# Reading a minibinder interface on a bacterial PIN domain

A tryptophan sits on one helix of the target, a bacterial PIN domain-containing protein, offering its broad ring to a 63-residue minibinder that lies across the site with two helices. All structures and binding effects described here are computed by a structure prediction model, not measured in a laboratory.

Target sequence: MKYFLDTHALLWYLFDSENLSRTAKEIINNEFCYYSKVSLWEIAIKQARNLLQYKNSIQDIIDACREEEFAELLVSGQSLELIKNLPDIHSDPFDRLLITMAQENNLTIVTKDTKIPLYDVKTVW

Starting binder: NYPKREPRDRGNLTAEEALEDFEEAAAWFYRYVRALADGKVTSEELEDALQDISEAFDVFLAH

Here is the predicted structure of the unmutated complex.
């Protein structure tokens, strides 16, 4: 089973594992996990606006992902096409893109978000 | 078809200018994602916006 980390799951695993559920922690420790540059974009924007408590450099986060052997999942044209039919439940464009990437690749999203499970995508927390 | 990183108009930005450029590219990407869902832009136009934010991010990251 392969998993896809949302932005908060990624940050919590790297820097604040107390915020992970037991299930999420066990999955990320033991299973193959993807992340996306989309999460790095979100982190950088929130840091610039002082909206994120984690002040680690983006390069440090990239290096940490590499060290944890998280694989980068690339955005495909098919993921972009899927957005046009995605129901307007979640308005955040970065989260909408993560959802379609997971749908395209048949991945389970590790997320605490309450709106993502309303889509046709598997989630775990 | 793999996106290439090119040092174009972004080659001489200050750190502040690079951040502003990245934030602007992200705002356009946000707008295009919504516009694609509304049928107002093509997926090719969204792909162009994705390439733009990716290039802006790489320049910002270098600072």
């Amino acid at each position: 089973m392969k998993y896809f980390l949302d932005t908060h799951a990624l940050l919590w695993y790297l820097f604040d594992s107390e915020n992970l559920s037991r299930t999420a922690k066990e999955i990320i420790n033991n299973e193959f996990c993807y992340y996306s540059k989309v999460s790095l974009w979100e982190i950088a924007i929130k840091q610039a606006r002082n909206l994120l408590q984690y002040k680690n450099s983006i390069q440090d986060i990239i290096d940490a992902c590499r060290e944890e052997e998280f694989a980068e999942l690339l955005v495909s044209g098919q993921s972009l096409e899927l957005i046009k039919n995605l129901p307007d439940i979640h308005s955040d464009p970065f989260d909408r893109l993560l959802i379609t990437m997971a749908q395209e690749n048949n991945l389970t999203i590790v997320t605490k978000d309450t709106k993502i499970p309303l889509y046709d995508v598997k989630t775990v927390w | 078809n793999y996106p290439k990183r090119e040092p174009r108009d972004r080659g001489n930005l200050t750190a502040e200018e690079a951040l502003e450029d990245f934030e602007e590219a992200a705002a356009w990407f946000y707008r295009y994602v919504r516009a694609l869902a509304d049928g107002k832009v093509t997926s090719e136009e969204l792909e162009d916006a994705l390439q733009d934010i990716s290039e802006a991010f790489d320049v910002f990251l270098a600072h």

That tryptophan is target W41. Each variant is made from the running best, initially the starting binder, and compared with it. Target residues are labelled as such; all other residues, and all edits, belong to the binder.

## Around target W41

The first variant combines F22R and I53R. F22, on helix 1, rests against target W41, A44 and I45, while I53 meets the same tryptophan from helix 2. The pair is far less likely to bind, by the model, and is dropped. No reliable pose emerges. Burying charge in a nonpolar patch is the probable cost, though neither arginine can be blamed individually.

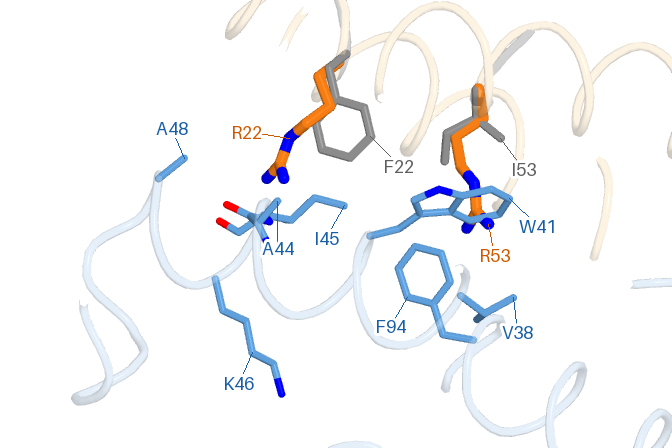
F22R and I53R overlaid on the earlier pose near target W41, A44 and I45, with old side chains gray, new ones orange and target residues blue. Only one of the repeated predictions is pictured each time, with dashes for its possible hydrogen bonds; the description keeps to bonds found in a majority of the models.

L50M changes a helix 2 leucine that touches target W41 and V75. Predicted affinity hardly moves, so leucine stays. Methionine keeps those neighbors and also reaches target L80 and L97, but its flexibility may offset the wider reach.

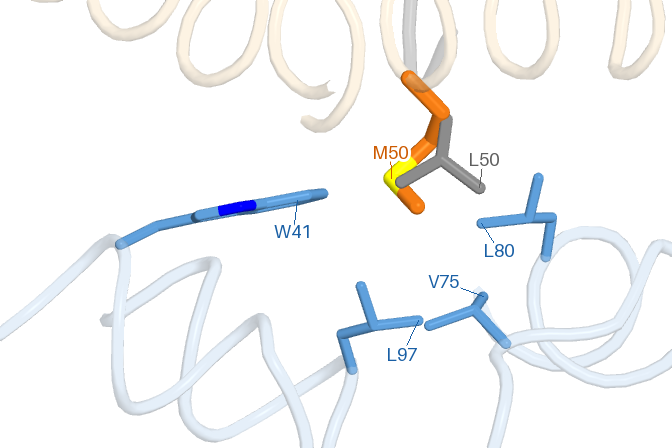
L50M among target W41, V75, L80 and L97.

## Helix 1 near target I83

V33M lengthens a side chain that contacts target I83 and P93. The variant comes out ahead in the prediction and becomes the running best. M33 has the same partners, and nearby L36 now touches target I83 too. Methionine plausibly fills the space better, and it suits a helix more than β-branched valine does.

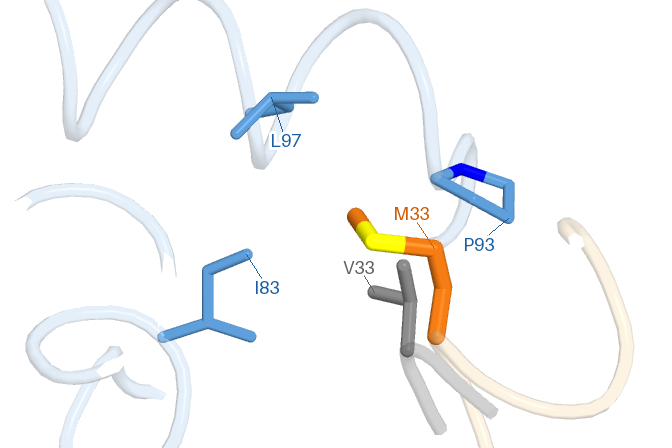
V33M beside target I83, P93 and L97.

One turn along, A37D replaces an alanine with no consistent target contact. Predicted affinity falls sharply, and the edit is discarded. The model cannot place this binder with confidence, so contacts offer no explanation. Perhaps a carboxylate this close to the interface lacks room or water.

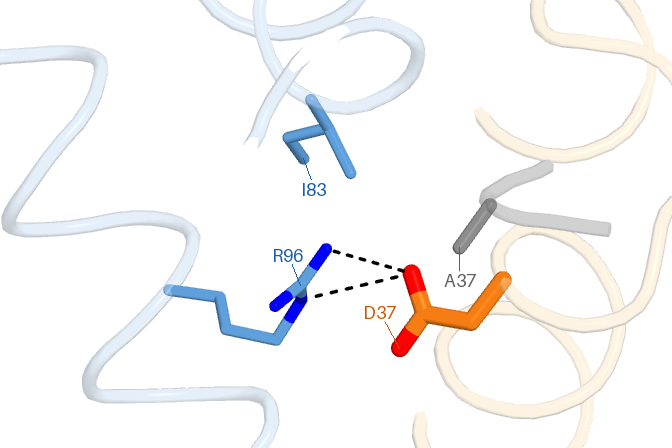
A37D near target I83 and R96.

## Along both binder helices

L19Y and F57Y come together. L19 only grazes target A48, whereas F57 nestles against target L40, W41 and I58. The variant scores below the running best and is set aside. Its pose is uncertain. A hydroxyl may be unwelcome among the nonpolar neighbors of position 57, but the added bulk at 19 could also matter.

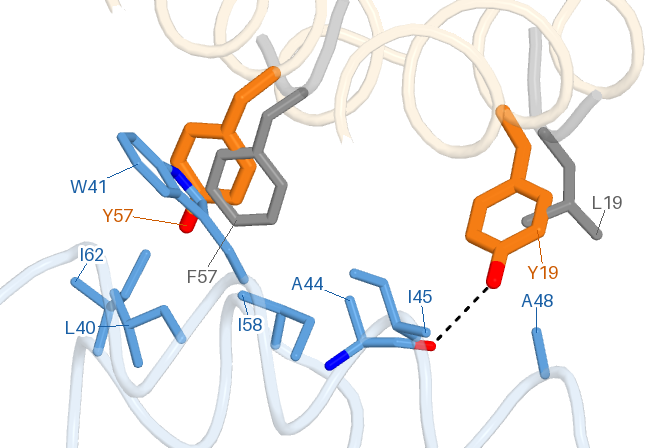
L19Y and F57Y with target L40, W41, A48 and I58.

E47H alters a glutamate lying against target L80. The prediction is essentially unchanged, and glutamate remains. Histidine touches the same leucine, suggesting that this contact does not depend on a negative charge.

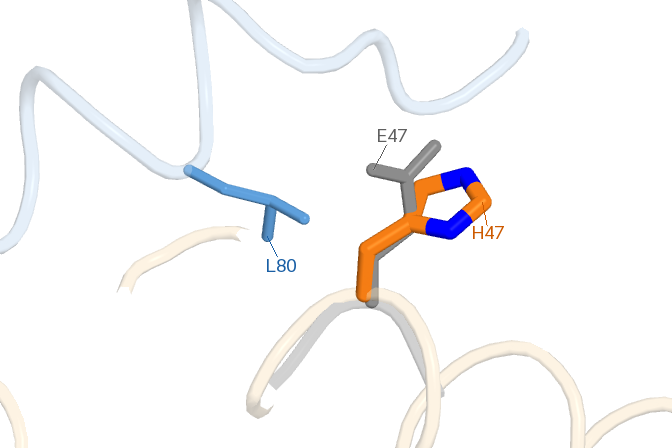
E47H next to target L80.

M33V restores the valine facing target I83 and P93, while L61F enlarges a leucine that touches target I58. Together they are predicted to impair binding severely, and neither is kept. The model finds no dependable arrangement. Undoing the methionine presumably costs something, and phenylalanine may crowd the end of helix 2, but its share is not isolated.

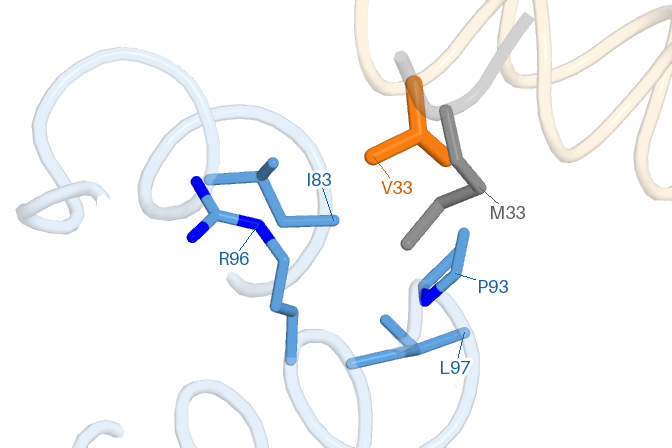
M33V beside target I83, P93, R96 and L97.

F29L removes a ring that contacts target F94 and L97. The variant scores level with the running best, which keeps F29. The leucine touches target W41 instead, and L50 loses contact with target V75. This position seems able to trade one set of hydrophobic neighbors for another.

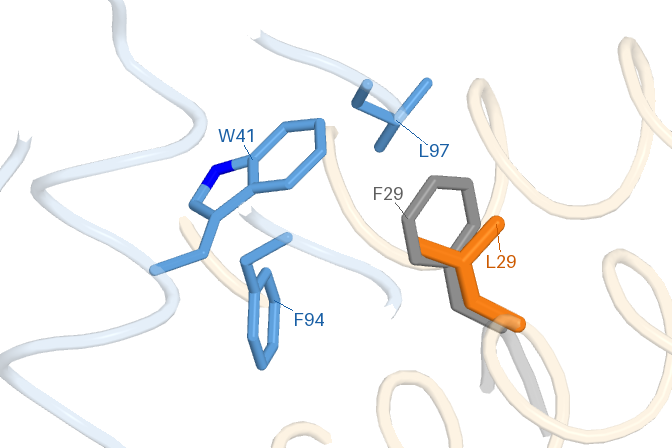
F29L among target W41, F94 and L97.

The next variant pairs S43Y with L61Q. S43 forms a hydrogen bond with target E81, and L61 leans on target I58. The pair comes out behind in the prediction and is not carried forward. Y43 lies against target E81 and K84 without that hydrogen bond, while Q61 only brushes target I58 and Q59. A weaker hydrophobic contact at 61 is a reasonable suspect, although tyrosine may contribute.

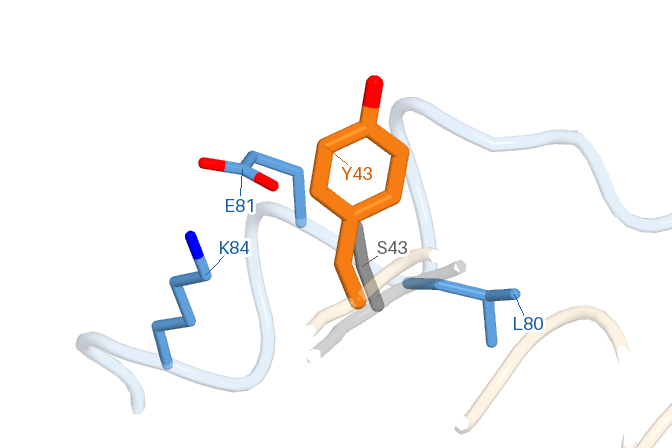
S43Y near target L80, E81 and K84.

L36E puts an acid where leucine meets target I83 and K84. By the model, binding becomes much less likely, so the edit is rejected. No trustworthy pose results. One might expect a salt bridge to the lysine, but losing nonpolar cover and adding charge near target E81 may outweigh any such attraction.

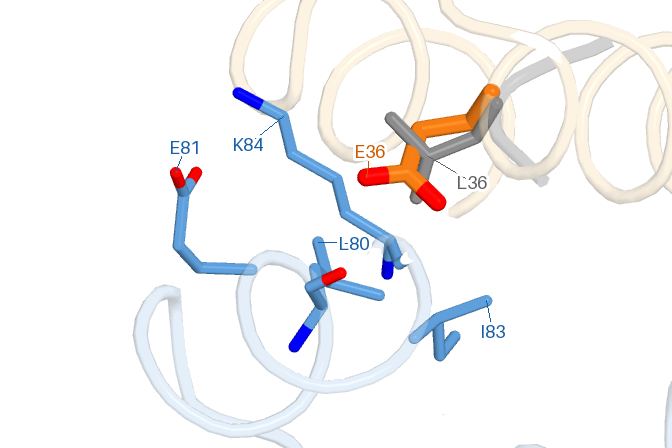
L36E overlaid on the earlier pose beside target L80, E81, I83 and K84.

F57I changes the ring held against target L40, W41 and I58. Predicted affinity drops steeply, and F57 stays. The binder's placement is again uncertain. Because isoleucine is also hydrophobic, the likely requirement is phenylalanine's reach and flat shape.

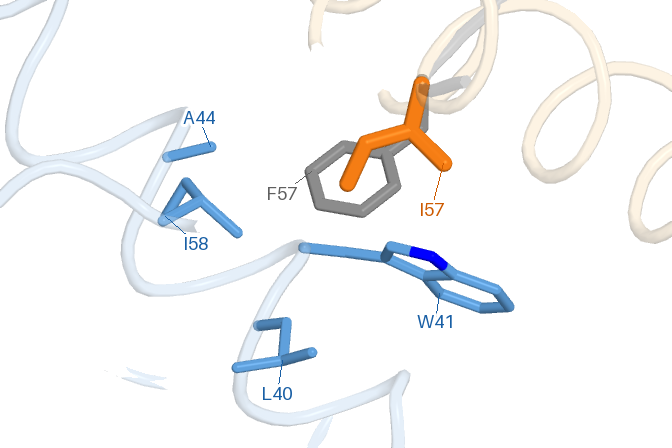
F57I with target L40, W41, A44 and I58.

F22Y and L50K alter both helices at once. F22 contacts target W41, A44 and I45, and L50 currently contacts target W41, V75 and L80. The variant scores far below the running best and is dropped. The model settles on no convincing complex. Both edits bring polar groups into a nonpolar region, so either could be responsible.

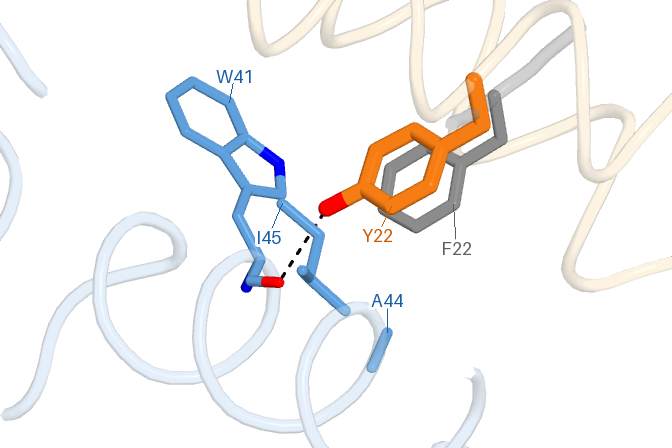
F22Y facing target W41, A44 and I45.

## The target's E81 helix and P93 loop

L36F arrives with S43L. L36 touches target I83 and K84, and S43 makes its hydrogen bond to target E81. The pair is predicted to improve binding greatly, and both edits enter the running best. F36 lies against target E81 and K84, L43 covers target L80 and E81, and M33 gains contact with target F94. Glutamate and lysine have nonpolar stems beneath their charged tips, and covering these may be worth more than an exposed hydrogen bond. The credit belongs to the pair, since neither edit appears alone.

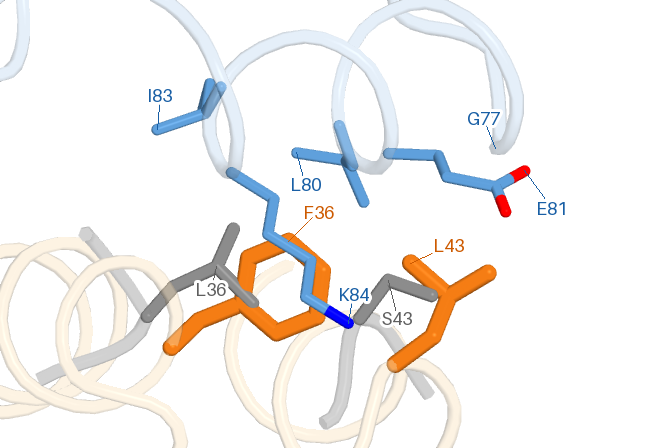
L36F and S43L along target L80, E81, I83 and K84.

Y30K replaces a tyrosine resting on target P93. Predicted affinity rises, and the lysine is carried forward. K30 touches target P93 and F94, while F29 now reaches target L80. The flexible chain probably follows the loop better than a rigid ring. Its charge may also suit nearby target D92, although no salt bridge appears.

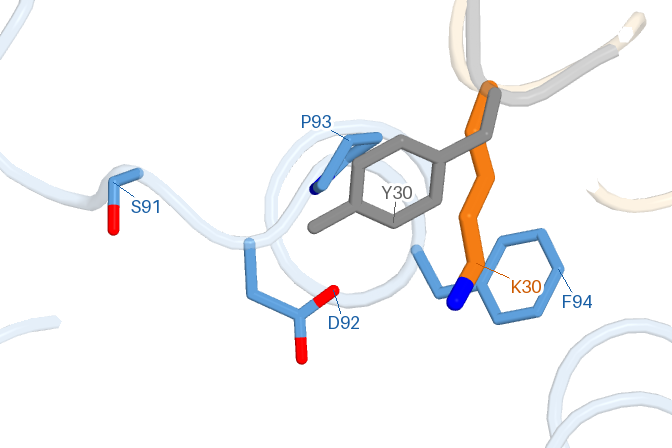
Y30K beside target S91, D92, P93 and F94.

## The central patch and its rim

F22W enlarges the ring that meets target W41, A44 and I45. This variant comes out far behind in the prediction, so F22 remains. Tryptophan keeps those partners, but contacts vanish elsewhere: L19 with target A48, F29 with target L80, and M33 with target F94. The larger ring seems to wedge helix 1 away from the surface.

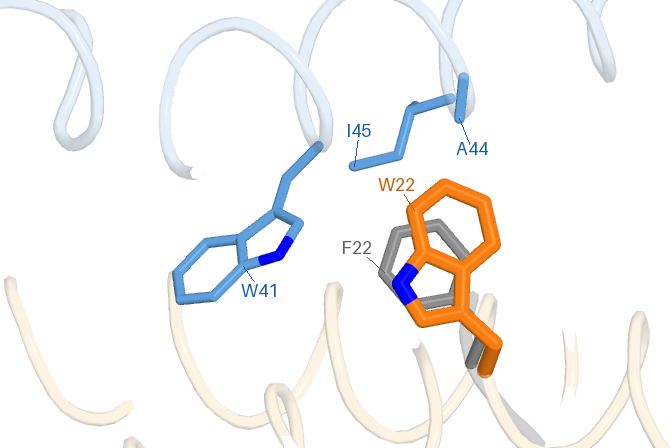
F22W facing target W41, A44 and I45.

I53F introduces a ring where isoleucine touches target W41. The model finds it less likely to bind, and it is not kept. F53 adds target F94 as a neighbor, but F22 parts from target W41 and F57 from target I58. R34 also leaves target P93, forming a salt bridge with target D88 while approaching the like charge of target R96. Extra bulk at the center apparently displaces other useful contacts.

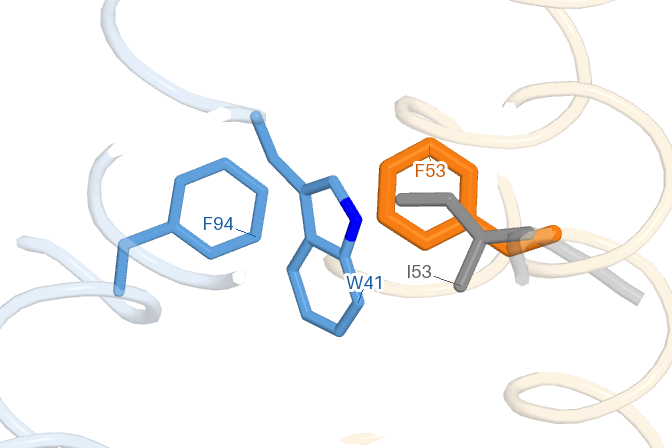
I53F with target W41 and F94.

E47Q removes the charge from a residue that now only skims target G77 and L80. Predicted binding holds steady, and the running best is unchanged. Glutamine makes the same faint contacts, as might be expected of a position largely exposed to water.

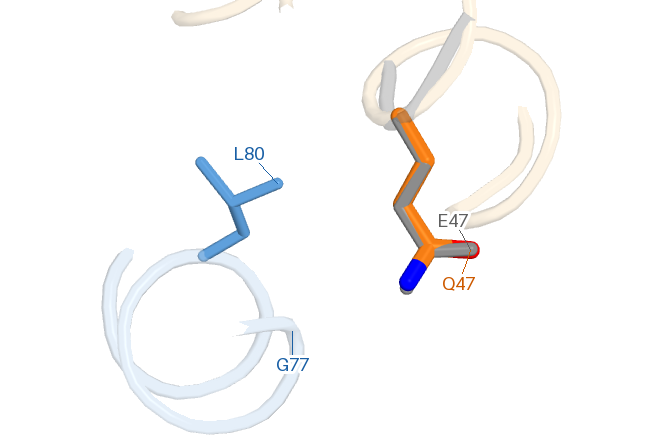
E47Q near target G77 and L80.

E47K reverses the charge beside target G77 and L80, while I53V shortens the side chain against target W41. The pair comes out about even in the prediction and is not adopted. Both residues keep their predecessors' contacts, though A26 loses target I45. Unless the effects cancel, position 47 tolerates either charge and position 53 accepts a slightly smaller aliphatic residue.

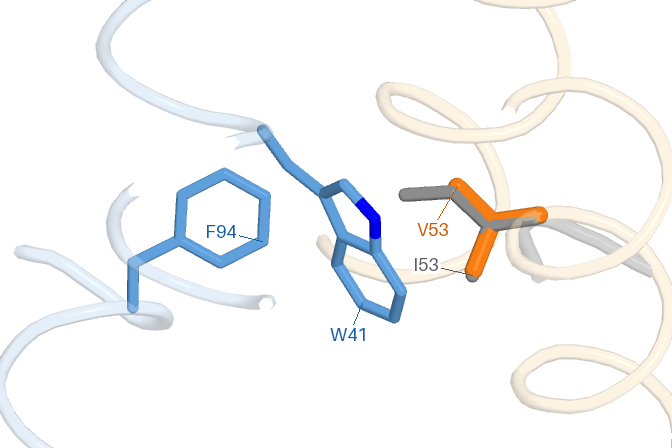
I53V with target W41 and F94.

K30R exchanges the lysine lying along target P93 and F94 for another basic residue. It scores about the same as the running best, so lysine stays. Arginine preserves those contacts and adds a salt bridge to target D92. Exposed ion pairs often barely repay the cost of shedding water, which may be the case here.

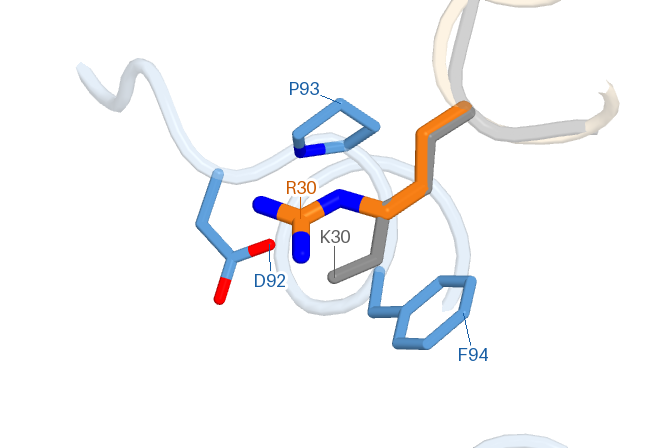
K30R beside target D92, P93 and F94.

## The whole interface

The overall best design carries Y30K, V33M, L36F and S43L. It comes out far ahead of the start in the prediction, and its interface is modelled with confidence.

Final binder: NYPKREPRDRGNLTAEEALEDFEEAAAWFKRYMRAFADGKVTLEELEDALQDISEAFDVFLAH

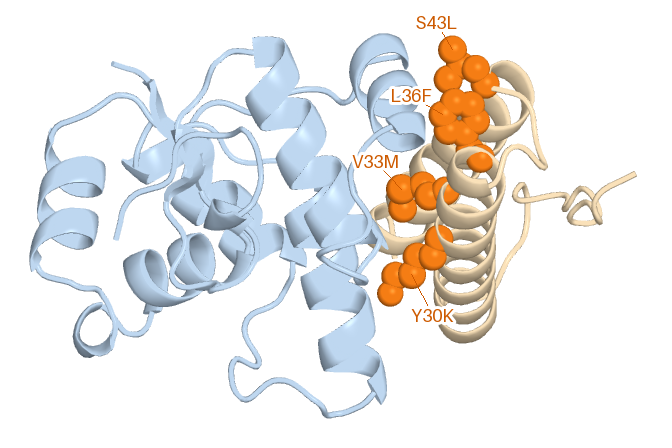
The final complex, with the target pale blue, the binder pale orange and the side chains changed by Y30K, V33M, L36F and S43L as orange spheres.

The predictions favor a closely fitted hydrophobic core around target W41: phenylalanine at binder positions 22 and 57, a compact aliphatic residue at 53, leucine or methionine at 50, and phenylalanine or leucine at 29. Leucine is the safest choice at 61, although its replacements appear only alongside other edits.

Toward the target's E81 helix and P93 loop, they favor methionine at 33, the nonpolar pairing of F36 and L43, and a long basic side chain at 30. Position 47 accepts a range of polar and charged residues.

By the model, the things to avoid are charged or polar groups in the core, acids at 36 or 37, oversized side chains at 22 or 53, and loss of the ring at 57. An added contact or salt bridge is not enough by itself to raise predicted affinity, so judge each side chain by how the whole interface fits around it.